# Shaping a minibinder against the acetyltransferase YpeA

A tryptophan in a loop marks the binding site on the target, the acetyltransferase YpeA from Piscirickettsia. The rest of the site includes a partly hydrophobic helix, strands bearing both nonpolar and polar side chains, and further loops.

Target sequence: MEKNQAGLSLRKVSVEDIATLFAIEQCAYEEGWSSDIMHLLLRTEHYYGRVLESKINGSVSGYCFFSLIVDECHLLNLCIMPELQGQGYGHYLLDAIVKEVMGQGASDVFLEVRESNLAALKLYNGYGFNELSRRKGYYPKGDGREDALVLVKNLEGN

Starting sequence of the 66-residue minibinder: SFAEELREAIEGIAEFFGAELEFPESEEELREMYMTLLSALRRARKNSTVPAEIGGKKYELRIRAN

Backbone model:
């Protein structure tokens, strides 16, 4: 429901969250990130994690990991709990992250997405991301490969 | 400097890869290396090899298992 998004807040990922995020990752992707990646990023300078959670009961709706180096933000993983996909949670999370990194001095946000991920492409294009380049055969797809699209949004201009 | 922070960010995730990485001197090449390593990190799976091209040179980066 759209009105339940108003009861959401963004907070920092802690080590105690990782088991929950790993469980969501496994449900959302056939072969998702391992929890070791999440642990690494939480202890490493220039990398950050955020959880989108219910203000009422603290349940996790989604999460994002990103890097911020001076004025460049790179979105590394943005995931919405599968049962909540297609309901605007992705846009809410993306908007919250972009606003946060803009406040921290980011002037550009970069991300990479599979060419077959039409829902994510619709989200990012609708938010104002533009294709910067294409990486041939970067992702496995069955026994073959598929391209990755590198997208960018400039935050200083329109 | 941007180059110093960029190198720090690369070094912070280098332990996750099994290959020894050589750092280029130019800022442009460092940025290309960083973006390539982030792409590998996004694709990382336990016990998998991730292809990467850095400075025109092709690598197969092994994701270390714990």
């Amino acid at each position: 429901m759209e009105k339940n998004q108003a009861g959401l807040s963004l907070r920092k990922v802690s080590v105690e969250d990782i088991a929950t995020l790993f469980a969501i990752e496994q449900c959302a992707y056939e072969e998702g990130w391992s929890s070791d990646i999440m642990h690494l990023l939480l202890r490493t300078e220039h990398y950050y994690g955020r959880v989108l959670e219910s203000k009422i009961n603290g349940s996790v709706s989604g999460y994002c990991f990103f890097s911020l180096i001076v004025d460049e933000c790179h979105l590394l993983n943005l995931c919405i709990m599968p049962e909540l996909q297609g309901q605007g949670y992705g846009h809410y999370l993306l908007d919250a992250i972009v606003k946060e990194v803009m406040g921290q001095g980011a002037s550009d946000v970069f991300l990479e997405v599979r060419e077959s991920n039409l829902a994510a492409l619709k989200l990012y294009n609708g938010y104002g991301f533009n294709e910067l380049s294409r990486r041939k055969g970067y992702y496995p797809k069955g026994d073959g490969r598929e391209d990755a699209l590198v997208l960018v949004k400039n935050l200083e201009g329109n | 400097s941007f180059a110093e922070e960029l190198r720090e960010a690369i070094e912070g995730i280098a332990e996750f890869f099994g290959a020894e990485l050589e750092f280029p001197e130019s800022e442009e090449e460092l940025r290309e290396m960083y973006m390539t390593l982030l792409s590998a990190l996004r694709r990382a799976r336990k016990n998998s090899t991730v292809p990467a091209e850095i400075g025109g040179k092709k690598y197969e980066l092994r994701i270390r298992a714990n």

All structures were computed, and every change in binding described here was a prediction rather than a measurement. Each variant was compared with its parent, the best design at that point, and its substitutions were carried forward only if it did better. Substitutions always refer to the binder.

## Helix 1 and the target's Y47

The substitution F2→W, at the start of helix 1, left predicted binding essentially unchanged. Phenylalanine had rested against target I69, V70 and E72, whereas tryptophan reached only V70, so the larger ring found no new partner.

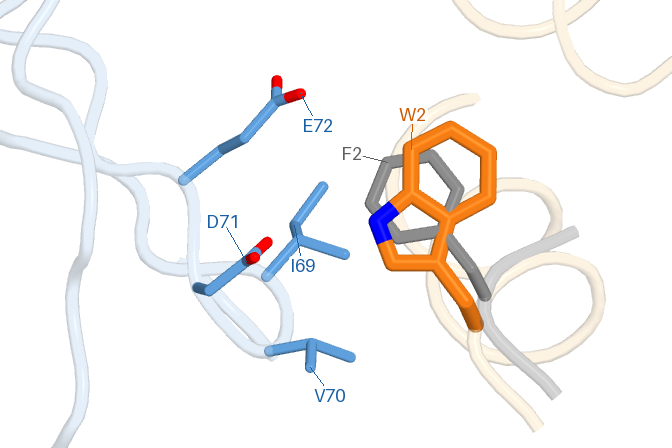
F2→W near target I69, V70 and E72, with the old side chain in gray, the new one in orange and target residues in blue. Dashes in these pictures mark polar contacts in a single prediction; the discussion ignores those that don't recur across predictions.

With I13→W, farther along helix 1, predicted affinity decreased. Isoleucine had touched target Y47, and tryptophan kept that contact while adding target L40 and L41. The added contacts did not explain the loss, although the bulky ring may have fitted poorly.

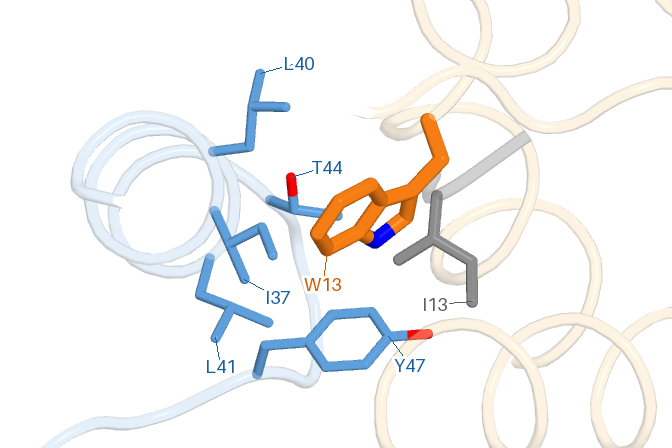
I13→W beside target L40, L41 and Y47.

F16→R, also in helix 1, made little difference to predicted affinity. Phenylalanine had lain across target D36, I37 and L40. Arginine kept only L40 and brought its positive charge near target R43, and binder L41 lost a backbone hydrogen bond to target W33. Why these changes cost so little was unclear.

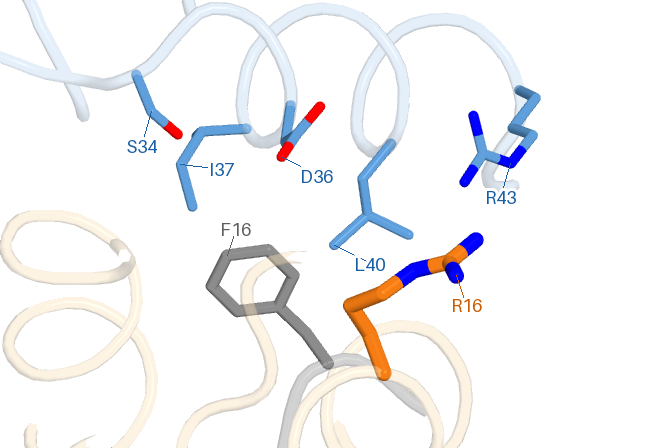
F16→R with target D36, I37, L40 and R43.

A9→W, in the middle of helix 1, greatly reduced predicted binding. Alanine had sat against target H46, Y47 and I69, with a backbone hydrogen bond to Y47. With tryptophan, the binder could not be placed reliably on the target. The helix probably approached too closely here to accommodate so large a group.

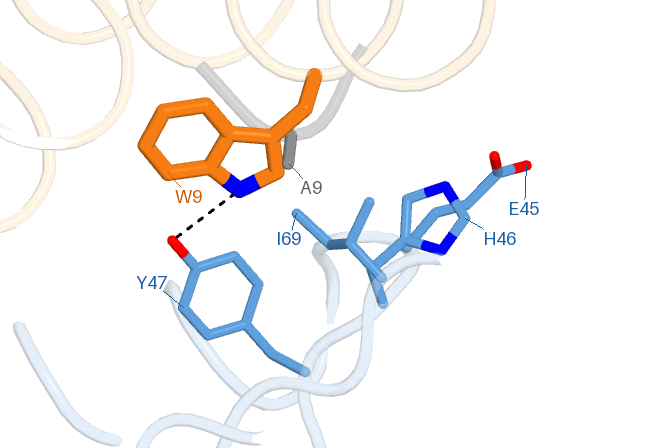
A9→W among target H46, Y47 and I69.

## The end of helix 2 and the W33 loop

The variant combining F2→W, R42→T in helix 2 and R45→K in the following loop was predicted to bind about as tightly as the parent. Binder W2 kept the phenylalanine's partners. Binder R42 had hydrogen-bonded to target W33 and the L75 backbone and leaned on L76 and E112, whereas threonine only grazed target E31, W33 and Y139. Lysine loosened the contact that binder R45 had made with target E31.

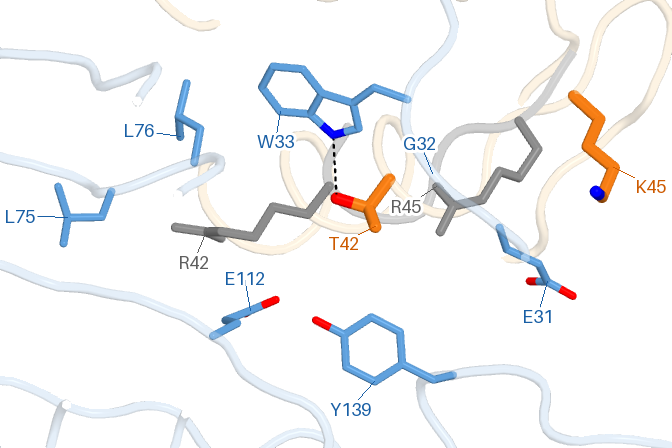
R42→T and R45→K near target E31, W33, L76 and E112.

R42→A alone also left predicted affinity level. Alanine gave up the arginine's hydrogen bonds and packing and merely brushed target W33. Those interactions may have done no more than repay the cost of ordering a long, charged side chain and removing it from water.

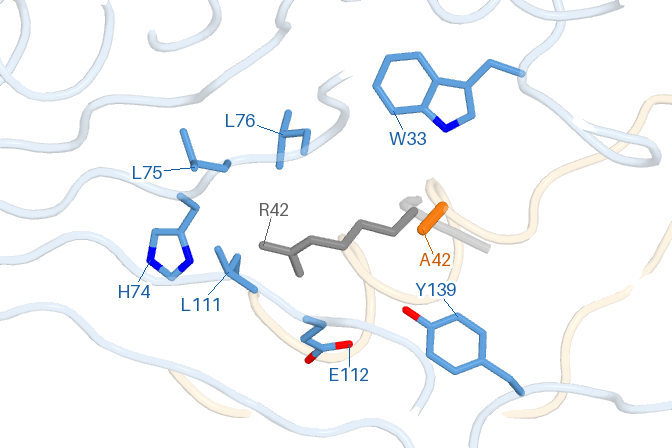
R42→A with target W33, L75, L76 and E112.

After R45→M, predicted binding was unchanged. Methionine lay against target E31 as arginine had, suggesting that this contact did not depend on a positive charge in this parent.

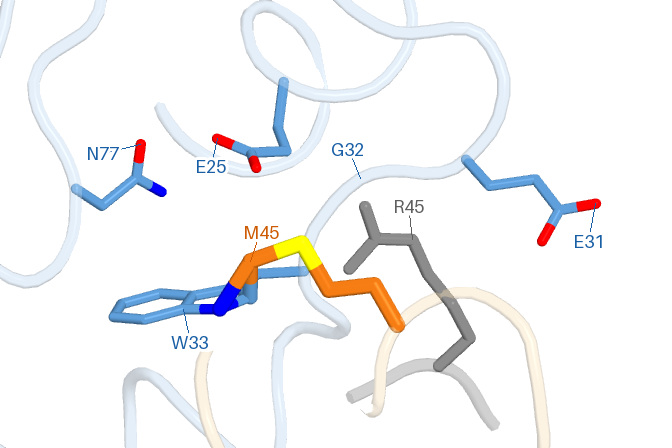
R45→M beside target E31, G32 and W33.

## Helix 1 along H46 and I69

Together, the helix 1 substitutions E5→V, G12→M and F16→M had no appreciable effect on predicted affinity. Valine exchanged target H46 for I69 while keeping V70. Binder M12 reached target T44 and E45, where glycine had made little contact, and binder M16 left target D36 and I37 to lie on L40, L41, T44 and Y47. Binder E8 and A9 lost their hydrogen bonds to target H46 and Y47, which may have offset the new packing.

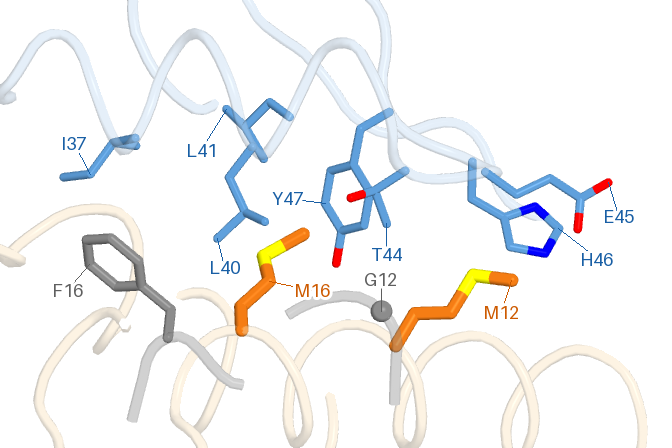
G12→M and F16→M with target L40, T44, E45 and Y47.

With L6→A in helix 1, predicted affinity rose, and this variant became the parent. Both side chains only skimmed target I69, so the effect was probably indirect. Binder E5 gained a hydrogen bond to the target V70 backbone, binder L38 met target Y47, and binder S39 bonded to target Y138, although binder F2 lost target V70 and E72. The smaller residue may have let the helices settle differently.

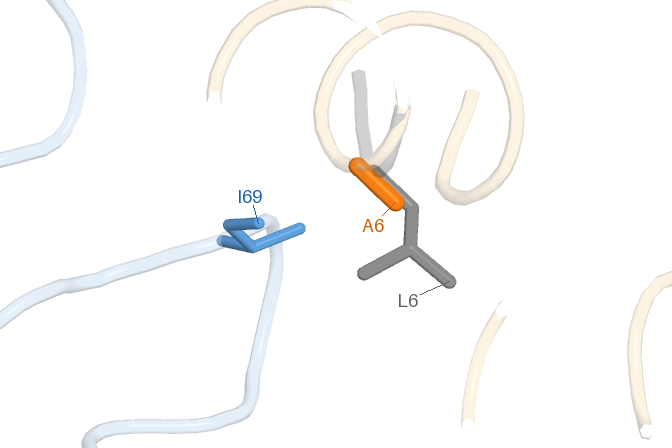
L6→A next to target I69.

## Helix 2 across the target strands

Combining E5→N with Y34→S and R42→T reduced predicted binding. Asparagine lost the glutamate's hydrogen bond to the target V70 backbone and its contact with I69. Binder Y34 had bonded to target S67 and covered I69 and H74, but serine made no lasting contact. Threonine kept target L76, lost the bond to L75, and replaced the arginine's salt bridge to E112 with a hydrogen bond.

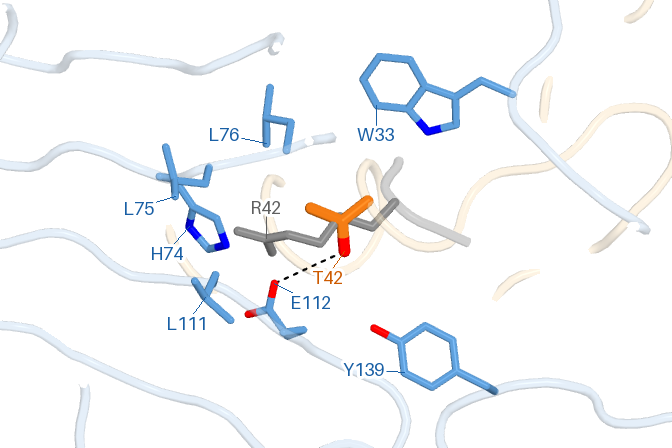
R42→T with target L75, L76 and E112.

R42→T by itself increased predicted affinity and was carried forward with L6→A. In place of the arginine's links to target L75 and E112, threonine nestled against target W33 and L76 and made a backbone hydrogen bond to W33. Binder R45 also gained a bond to the target G32 backbone. A compact residue apparently suited this loop in the L6→A background, although shortening the arginine had brought no gain earlier. The result also pointed to E5→N, Y34→S or both as the cause of the preceding loss.

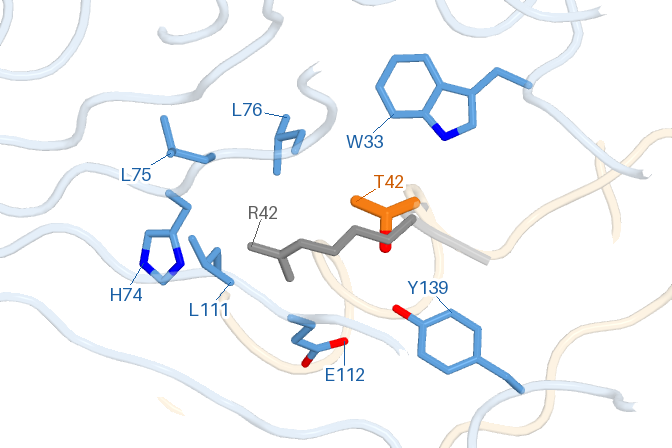
R42→T with target W33, L76 and E112.

The T36→D variant, altered in helix 2, was predicted to bind more weakly. Neither residue held a contact with the target, but binder T42 lost its packing and hydrogen bond with target W33, and binder R45 came near the like charge of target R114. The effect seemed indirect, and its route was unclear.

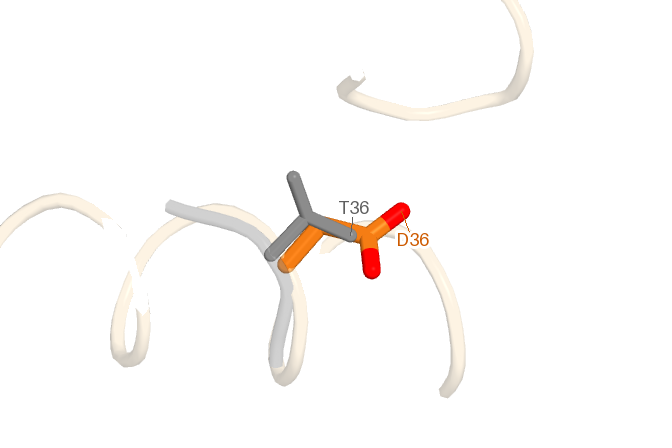
T36→D, with no target residue close enough to be drawn.

## The helix faces and the loop after helix 2

When I13→L was joined by the loop substitutions K46→P and A65→V, predicted affinity fell sharply. Leucine retained target Y47, proline stayed clear of the target as lysine had, and valine came just within reach of target D36. Binder F16 lost D36, while binder R45 traded its hydrogen bonds to the target E31 and G32 backbone for a salt bridge with E31. No single substitution could be blamed.

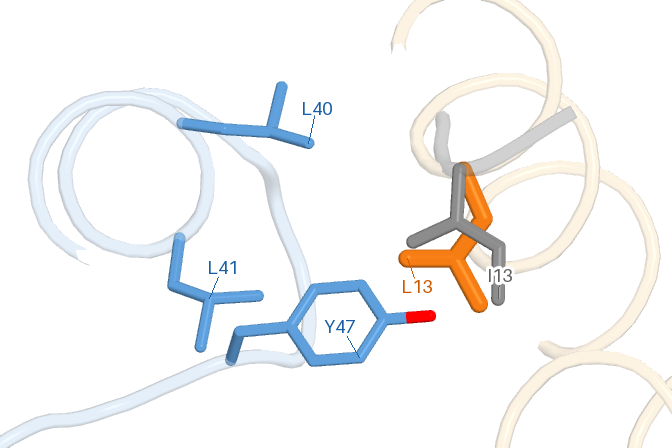
I13→L near target L40, L41 and Y47.

S39→W in helix 2 left predicted binding about the same. Tryptophan preserved the serine's hydrogen bond to target E112 and spread over E112, R135 and Y138. There appeared to be room for a large ring here, but no advantage in it.

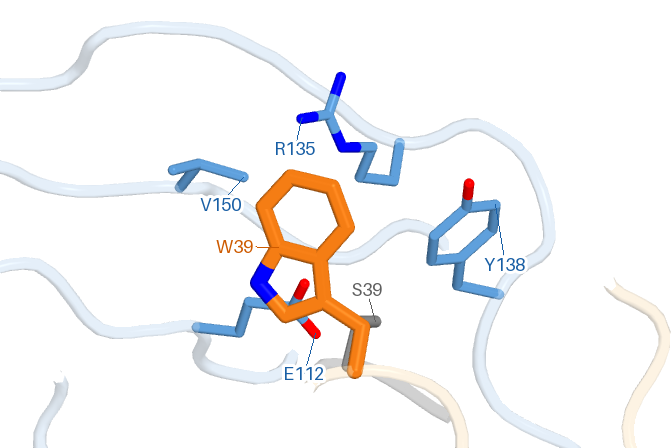
S39→W among target E112, R135 and Y138.

R45→H lowered predicted affinity. In this parent, arginine lay along target E31 and G32 and hydrogen-bonded to their backbone, whereas histidine simply touched E31. Binder T42 also lost its hold on target W33. Methionine had been tolerated before the bond to G32 appeared, so the arginine's reach and hydrogen-bond donors may have become valuable only after R42→T.

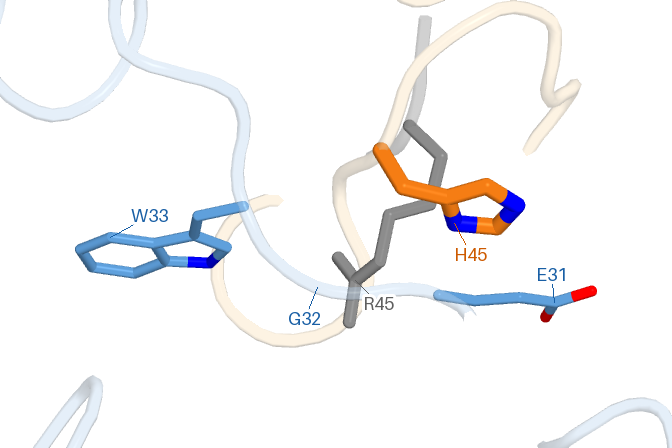
R45→H beside target E31, G32 and W33.

The variant carrying A6→V, A9→W and L38→Q was predicted to bind far more weakly. Valine, like alanine, scarcely met target I69. Glutamine in helix 2 kept the leucine's contacts with target Y47, H74 and L76 and added hydrogen bonds to Y47 and S67. Tryptophan bonded to target Y47 but lost H46, and binder E5, E8 and I13 all lost interactions. Crowding at position 9 would fit the earlier A9→W result, though burying a polar glutamine may also have been costly.

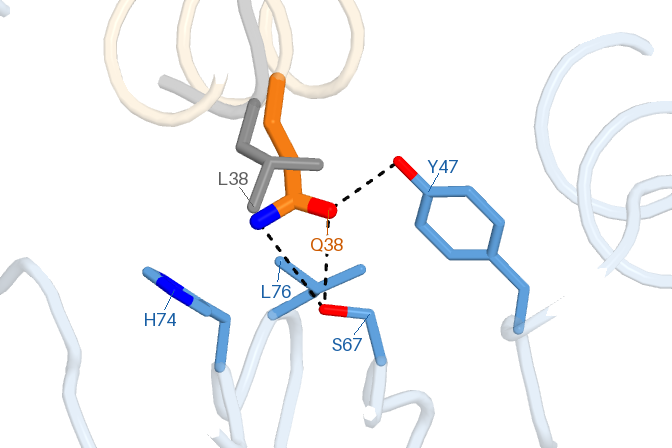
L38→Q with target Y47, S67, H74 and L76.

With L41→D in helix 2 and the loop substitutions R45→V and I63→V, predicted binding was greatly reduced. Aspartate bonded to the target S34 backbone but put a charge against hydrophobic I37, the leucine's former partner. Binder V45 lacked the arginine's bonds to target E31 and G32, and binder V63 no longer reached target I37. The whole binder shifted as well, and the individual effects could not be separated.

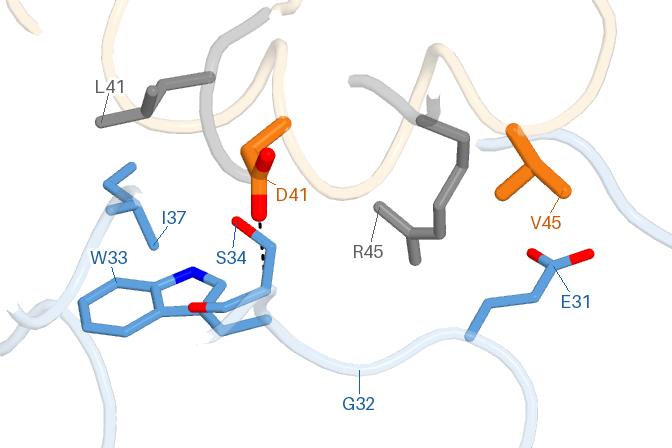
L41→D and R45→V near target E31, G32, S34 and I37, with the old binder laid onto the new pose.

## The edges of the site at V70 and S34

E5→Q in helix 1 left predicted affinity steady. Glutamine reproduced the contacts with target H46 and I69 and the hydrogen bond to the V70 backbone. Since the shorter asparagine had lost that bond, it seemed to depend on reach more than charge.

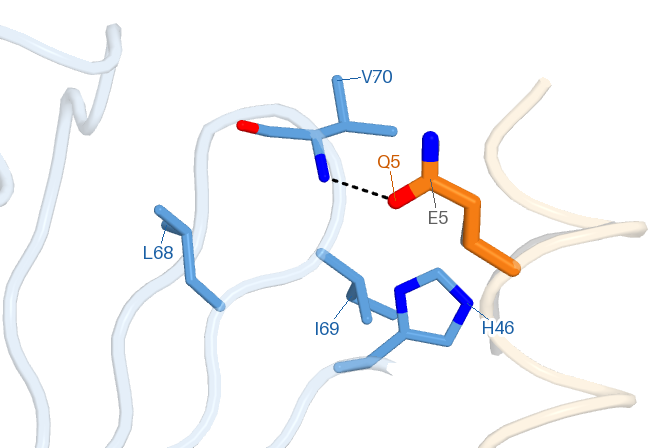
E5→Q beside target H46, I69 and V70.

The variant combining F2→W, E32→Q in helix 2 and K46→P was predicted to bind more tightly and became the parent. Phenylalanine had touched only target I69, and tryptophan added V70 and a hydrogen bond to E72. Proline rested on target S34, where lysine had made no stable contact, while position 32 stayed off the target. Binder R45 gained contact with target W33, and binder S39 bonded to target Y138. Credit could not be assigned, particularly as F2→W had earlier been neutral and K46→P had appeared in a much poorer variant.

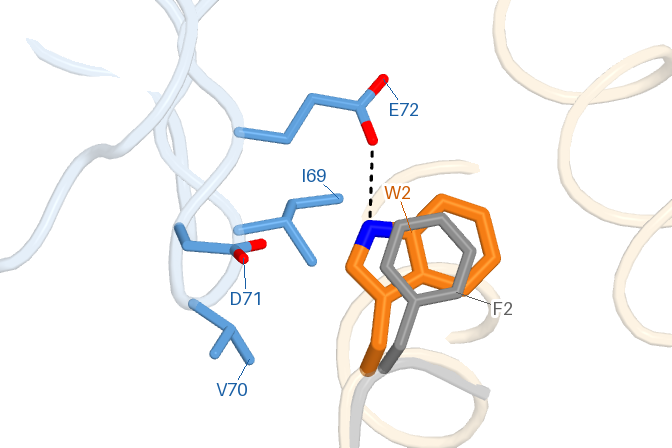
F2→W with target I69, V70 and E72.

## The interface as a whole

The best design carried F2→W, L6→A, E32→Q, R42→T and K46→P. It was predicted to bind far more tightly than the starting design, and its interface was modelled with confidence.

Final sequence: SWAEEAREAIEGIAEFFGAELEFPESEEELRQMYMTLLSALTRARPNSTVPAEIGGKKYELRIRAN

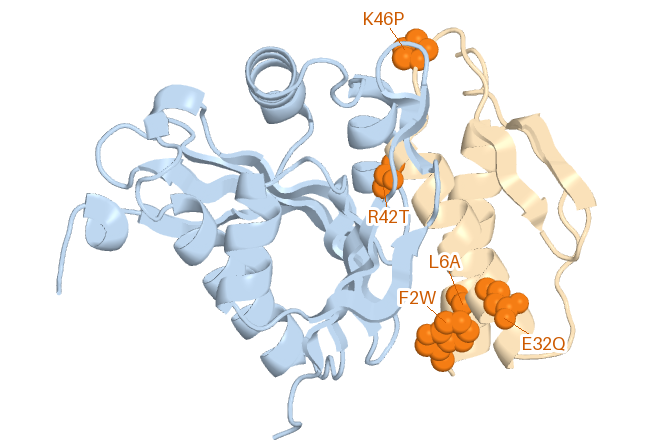
The final complex, with the target in pale blue, the binder in pale orange and side chains that differ from the start as orange spheres.

On helix 1, the predictions favored a small residue at position 9, close against target H46 and Y47, and alanine over leucine at position 6. Around these lay an aromatic ring at 2, glutamate or glutamine at 5 to reach the target V70 backbone, and isoleucine at 13 against target Y47.

On helix 2, the favored designs kept binder Y34 and L38 on the target strands and a hydrophobic L41 against target I37, although these positions were changed only in combinations. At the target W33 loop, the predictions favored a compact threonine at 42, once position 6 was alanine, together with an arginine at 45 that bonded to the loop's backbone.

The predictions argued against tryptophan at binder positions 9 and 13, aspartate at 36 and histidine at 45. Extra contact alone was a poor guide, since predicted binding depended more on how each side chain fitted with the rest of its parent.